# Nanobody recognition of Veg protein

The target is Veg protein: MATVQTLDKIRVSLERHIGKKILLKANKGRKQIITKEGILEKVYPSVFVIKLDDESNGYPRVSYSYSDLLTSNVKLQVFRDQDKLQIS

The starting nanobody, numbered sequentially like the target: EVQLQASGGGLVQAGGSLRLSCAASRSISSIRRTGWYRQAPGKQRELVASIFSSGSTLYPDSVKGRFAISRDNAENTVYLQMNSLKPEDTAVYYCNTLDVDFDDFWGQGTQVTVSS

Folding the sequences together gives this model.
Amino acid sequence: MATVQTLDKIRVSLERHIGKKILLKANKGRKQIITKEGILEKVYPSVFVIKLDDESNGYPRVSYSYSDLLTSNVKLQVFRDQDKLQIS
Amino acid sequence: EVQLQASGGGLVQAGGSLRLSCAASRSISSIRRTGWYRQAPGKQRELVASIFSSGSTLYPDSVKGRFAISRDNAENTVYLQMNSLKPEDTAVYYCNTLDVDFDDFWGQGTQVTVSS
Repeated sequence: MATVQTLDKIRVSLERHIGKKILLKANKGRKQIITKEGILEKVYPSVFVIKLDDESNGYPRVSYSYSDLLTSNVKLQVFRDQDKLQIS
Repeated sequence: EVQLQASGGGLVQAGGSLRLSCAASRSISSIRRTGWYRQAPGKQRELVASIFSSGSTLYPDSVKGRFAISRDNAENTVYLQMNSLKPEDTAVYYCNTLDVDFDDFWGQGTQVTVSS
């Protein structure tokens, strides 16, 4: 199906950026938006994992589905040496 | 809504130093990232430094160890200290901010010319 192929393209794109610095913008519900710094830590078949740079109690991890990126419930900007890349 | 003023460019001999400034019209505490980019004639624009609200920094290998980005929240200004300049650093330098809504704001460019 086209939707499954689209999610696979997002996953493959993210795999190339494991370990890189990211900025995360996520909808927490009730029109609350959060923006956090982190590292793209892992990419799994159905979810990806961000290790947050939260200094309060270590660096908690969050995970999101690839459909969260497709629907823009989560926006992710990946920072490489040469440019930035927004994945959504 | 954020206006950026980039300054500090000029002509310098190879091996020299320059400090670029990017002054913001509003408090930079709402800004998640400030970046410096450069573009030489006929080349693609490239990132040369980033500073995040946490204070974390990123540099490409071409400038690592020579360039340093810093932030002064009291003056709403981000600086790029450029040391050991080379002719290939010649470019127009632009600053850019990314706010909490992922909106990008760009300053006017400042010319840096490094003579051999």

All structures and changes in binding described here come from computation, not from measurement.

## CDR1 and CDR3 on the target's strands

The mutant I28S/R32K/L98I is predicted to improve binding and becomes the parent. In CDR1, position 28 has no lasting contact before or after, while K32 keeps the arginine's contact with target T35 and adds L23. In CDR3, I98 still lies against target Q77 and also reaches F79 and K84. Fuller packing plausibly explains the gain, though no substitution can be credited alone.

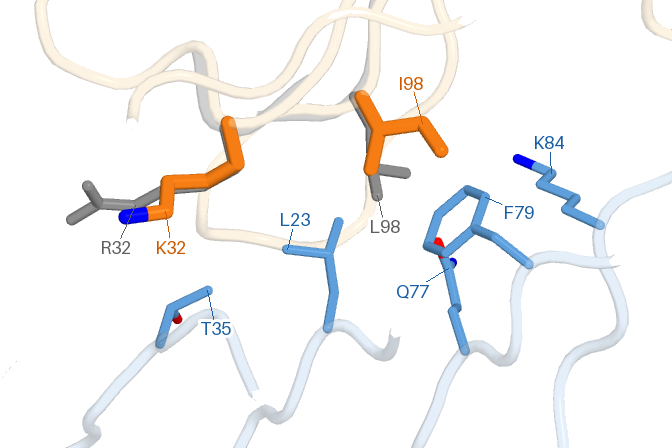
L98I and R32K beside target L23, T35, Q77, F79 and K84, with old side chains gray, new ones orange and the target blue. Each close-up shows one of several predicted models, with close polar atoms joined by dashes; some don't hold up in repeat predictions, and the text doesn't count them.

D101W/F102H/D104E, all in CDR3, is predicted to impair binding severely and is set aside. In the parent, D101 forms a backbone hydrogen bond with target K25, D104 forms a salt bridge with K84, and F102 lies across L23, L24, K25, T35, K75, L76 and Q77. The mutant cannot be placed reliably. A smaller, more polar histidine may cover that broad patch poorly, but the other substitutions could also be responsible.

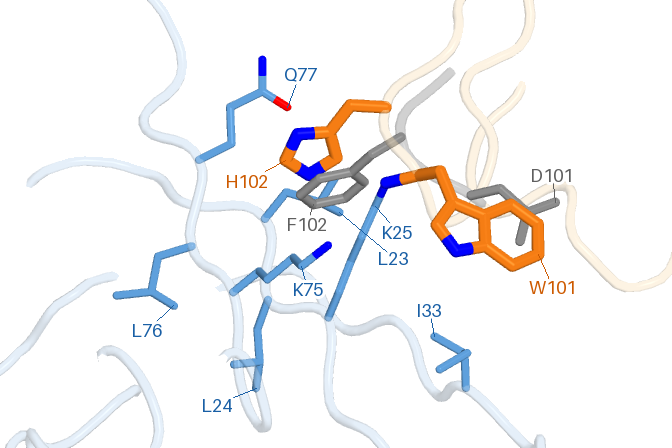
F102H and D101W with target L23, L24, K25, I33, K75, L76 and Q77.

## CDR1 and CDR2 around target E37 and F79

With S56T, predicted binding is essentially unchanged, and the parent stays. This CDR2 serine only grazes target K21 and E37. Threonine, with its extra methyl group, settles against K21, apparently too peripheral a contact to matter.

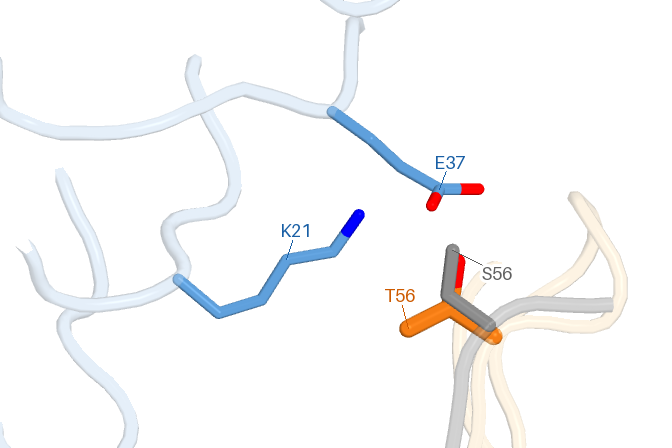
S56T beside target K21 and E37.

R33I is predicted to impair binding greatly and is dropped. The CDR1 arginine rests on target F79, whereas isoleucine leaves the complex without a dependable model. Hydrophobicity alone is evidently insufficient here: a short, branched side chain may lack the reach or flat face needed to meet the ring.

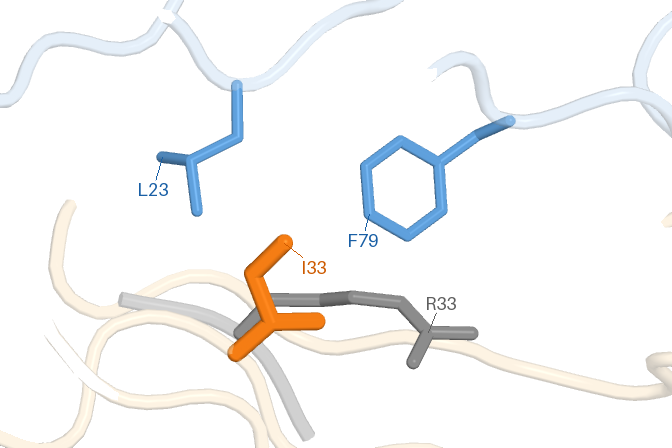
R33I with target L23 and F79.

S53N leaves predicted binding about where it was and is not adopted. The CDR2 serine hydrogen-bonds to target E37 through both backbone and side chain. Asparagine keeps only the backbone bond, while binder K32 gains one to the backbone of target T35. The loss and gain may offset each other.

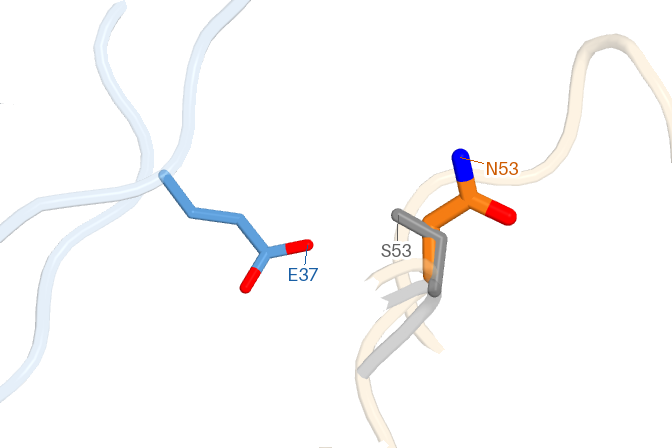
S53N next to target E37.

For K32W, the prediction is impaired binding, so lysine stays. Tryptophan gives up target T35 and spreads over K21, I22, L23, E37, Q77 and F79. Binder S54 gains contact with target D53, and binder L47 with D81. However, binder F52 loses target L23 and E37, and L47 loses its backbone hydrogen bond with Q82. The large indole appears to win its contacts by displacing better ones.

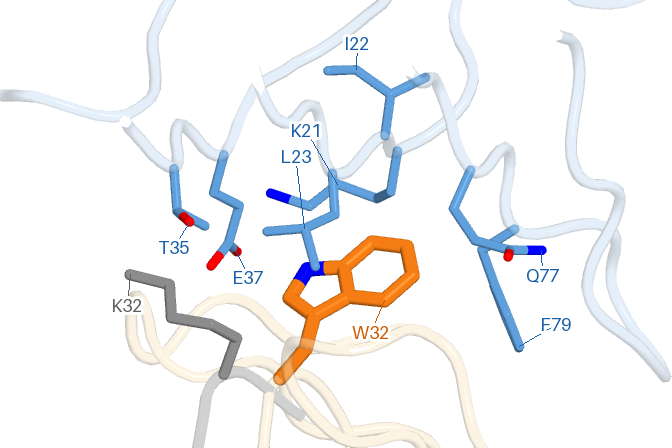
K32W among target K21, I22, L23, T35, E37, Q77 and F79.

F52N is predicted to impair binding sharply and is discarded. In CDR2, F52 packs against target L23 and F79 as well as K21 and E37, whose side chains offer nonpolar stems beneath their charged tips. No convincing arrangement emerges with asparagine, which is probably too small and polar to replace the ring.

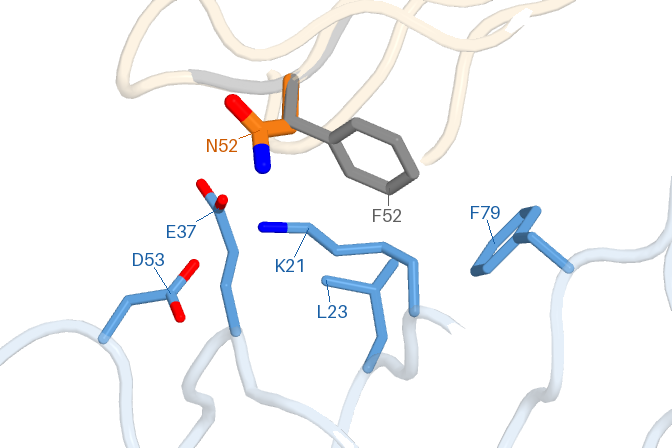
F52N, overlaid on the parent's pose, with target K21, L23, E37, D53 and F79.

A large predicted impairment follows R33K/S53Q/S54N, which is not kept. The parent's R33 meets target F79, and both serines hydrogen-bond to E37; the mutant's position is uncertain. Lysine retains the charge but not arginine's flat guanidinium group, and the amides may crowd the CDR2 turn. These effects cannot be separated.

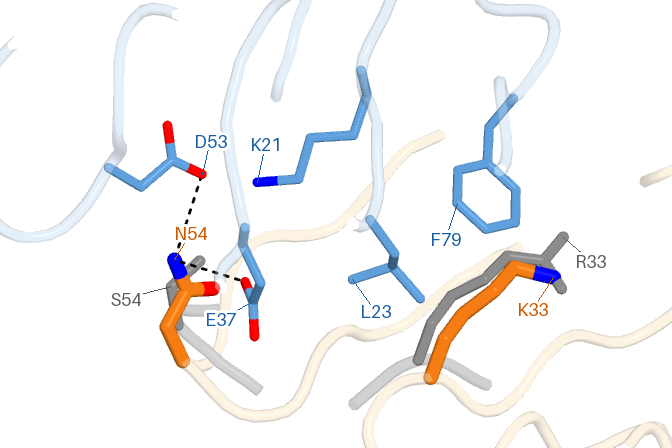
S54N and R33K with target K21, L23, E37, D53 and F79.

R33F is predicted to improve binding greatly and becomes the new parent. Phenylalanine keeps the contact with target F79 and adds K84. In the framework, binder Y37 gains a hydrogen bond to target K84, and binder E46 packs and hydrogen-bonds with Q82, although binder I98 loses F79.

The likely explanation combines shape and charge. The ring offers F79 a flat face, as arginine can and isoleucine cannot. It also removes a positive charge that lay near target K84 in the starting design.

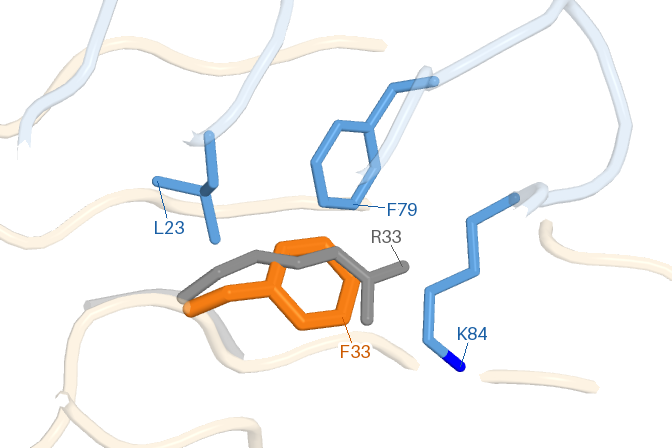
R33F beside target L23, F79 and K84.

## The margins of the nonpolar patch

K32T/N96W/D101Y is predicted to impair binding heavily, and the parent stands. Binder K32 normally covers target L23 and T35, while in CDR3, N96 hydrogen-bonds to K84 and D101 to K25. The mutant has no trustworthy placement. Threonine may be too short, or tryptophan too bulky for asparagine's polar site, but no single cause is established.

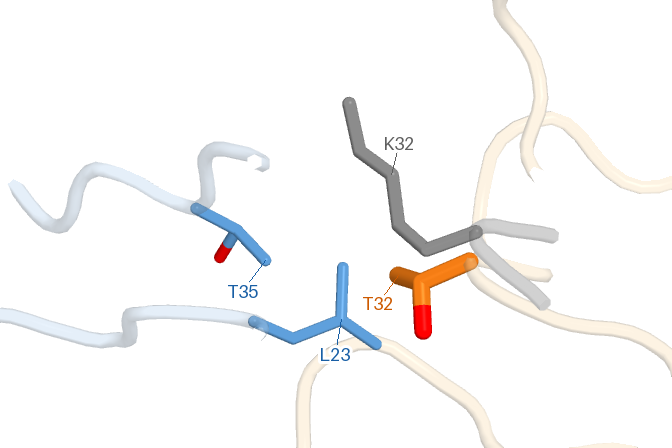
K32T, superimposed on the parent's pose, with target L23 and T35.

S54N/S56T/I98T is also set aside, with binding predicted to be strongly impaired. It alters the S54 hydrogen bonding to target E37 and puts a smaller, polar residue where I98 meets Q77 and K84, and no clear binding geometry results. Since S56T alone was neutral in the earlier parent, suspicion falls on the other two substitutions.

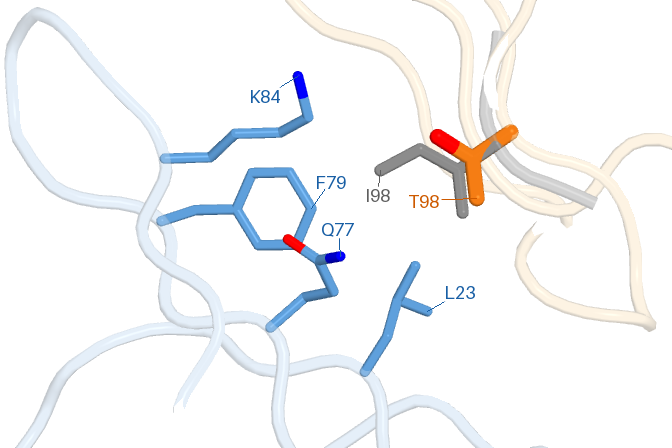
I98T, overlaid on the parent's pose, with target L23, Q77, F79 and K84.

## CDR2 and its neighbours

S54P is predicted to impair binding drastically and is rejected. Serine can offer target E37 both a backbone NH and a hydroxyl. Proline has neither and constrains the turn, which probably explains why the model finds no settled complex.

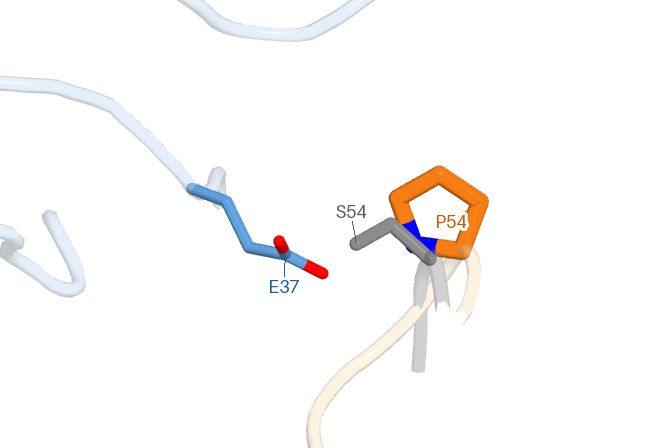
S54P, placed on the parent's pose, beside target E37.

With F52R, predicted binding is severely impaired, so phenylalanine remains. Arginine might in principle pair with target E37, yet the mutant cannot be positioned with confidence. It would put a charge against target L23 and F79 and near K21, where a nonpolar ring seems better suited.

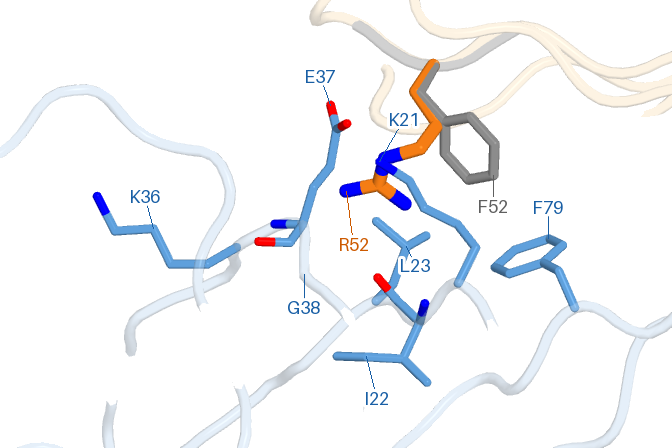
F52R, overlaid on the parent's pose, among target K21, I22, L23, K36, E37, G38 and F79.

F52Y is likewise predicted to impair binding greatly and is not kept. Tyrosine preserves the ring that meets target K21, L23, E37 and F79, but still yields no reliable model. Its hydroxyl may lack room or a hydrogen-bonding partner, suggesting a site that selects for more than aromaticity.

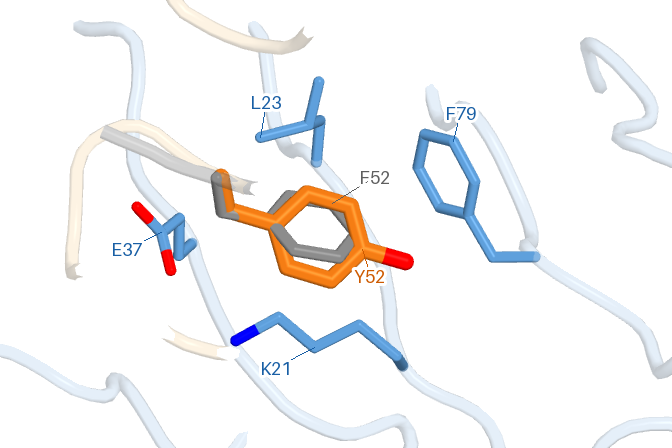
F52Y, superimposed on the parent's pose, with target K21, L23, E37 and F79.

K32E/F33Y/S54E brings a steep predicted impairment and is dropped. The parent's contacts from K32 to target L23 and T35, from F33 to F79 and K84, and from S54 to E37 give way to an unresolved complex. Glutamate at 54 would face the like charge of target E37, a plausible cause, although the charge reversal at 32 and the hydroxyl at 33 may contribute.

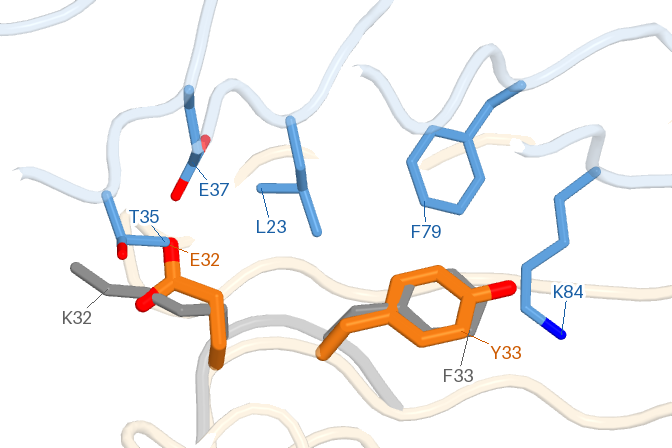
F33Y and K32E, overlaid on the parent's pose, with target L23, T35, E37, F79 and K84.

For F52H/S56D/V100L, binding is predicted to be heavily impaired, and the parent is retained. Histidine makes the ring beside target L23 and F79 more polar, aspartate adds a charge near E37, and leucine enlarges the CDR3 residue whose backbone bonds to T35. The mutant's orientation is undetermined. The result fits the other substitutions at 52, without isolating histidine.

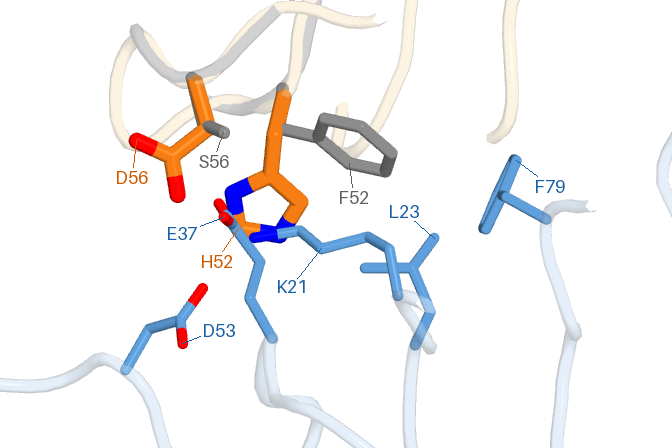
F52H and S56D, placed on the parent's pose, with target K21, L23, E37, D53 and F79.

## CDR3 beside target K25

D101Q is predicted to impair binding substantially and is not adopted. Glutamine keeps the backbone hydrogen bond with target K25, while binder E46, elsewhere in the interface, loses its packing and hydrogen bond with Q82. Removing a negative charge near a lysine may matter, but the contacts do not account well for so large an effect.

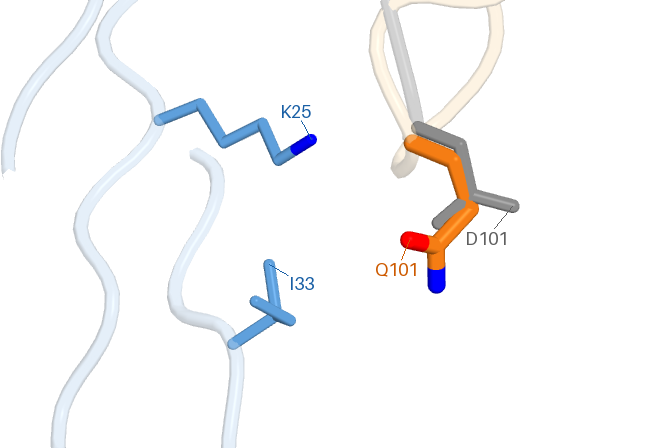
D101Q beside target K25 and I33.

## What the Veg surface favors

The best design carries I28S/R32K/R33F/L98I. It is predicted to improve binding greatly over the start, and its modelled interface is moderately confident.

Its sequence is: EVQLQASGGGLVQAGGSLRLSCAASRSSSSIKFTGWYRQAPGKQRELVASIFSSGSTLYPDSVKGRFAISRDNAENTVYLQMNSLKPEDTAVYYCNTIDVDFDDFWGQGTQVTVSS

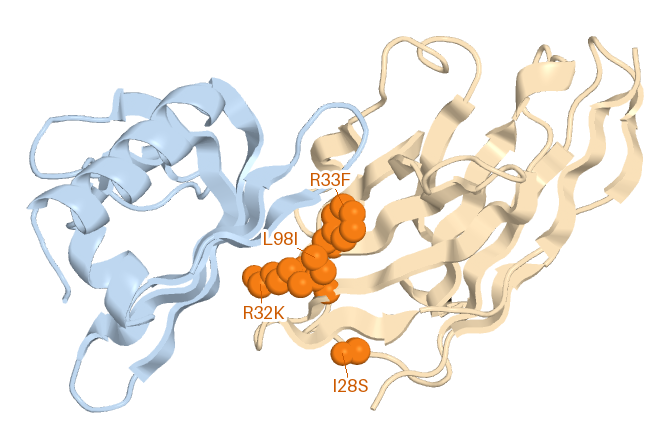
The whole final complex, with the target pale blue, the binder pale orange and side chains that differ from the start as orange spheres.

The predictions favor phenylalanine at binder positions 33 and 52, against the patch formed by target L23, F79 and the neighbouring lysines. They favor a slender lysine at 32, a small hydrogen-bond donor at 54 facing target E37, and aspartate at 101 near K25. Positions 53 and 56 tolerate the modest polar substitutions tried.

Binder I98 and F102 supply further packing, N96 and D104 are polar partners for target K84, and framework Y37, E46 and L47 engage the stretch from Q82 to K84. These are worth preserving, though their individual contributions are untested.

The predictions disfavor tryptophan at 32, isoleucine at 33, added polarity or charge at 52, proline at 54 and glutamine at 101. More tentatively, they argue against placing like charges beside target E37 or K84.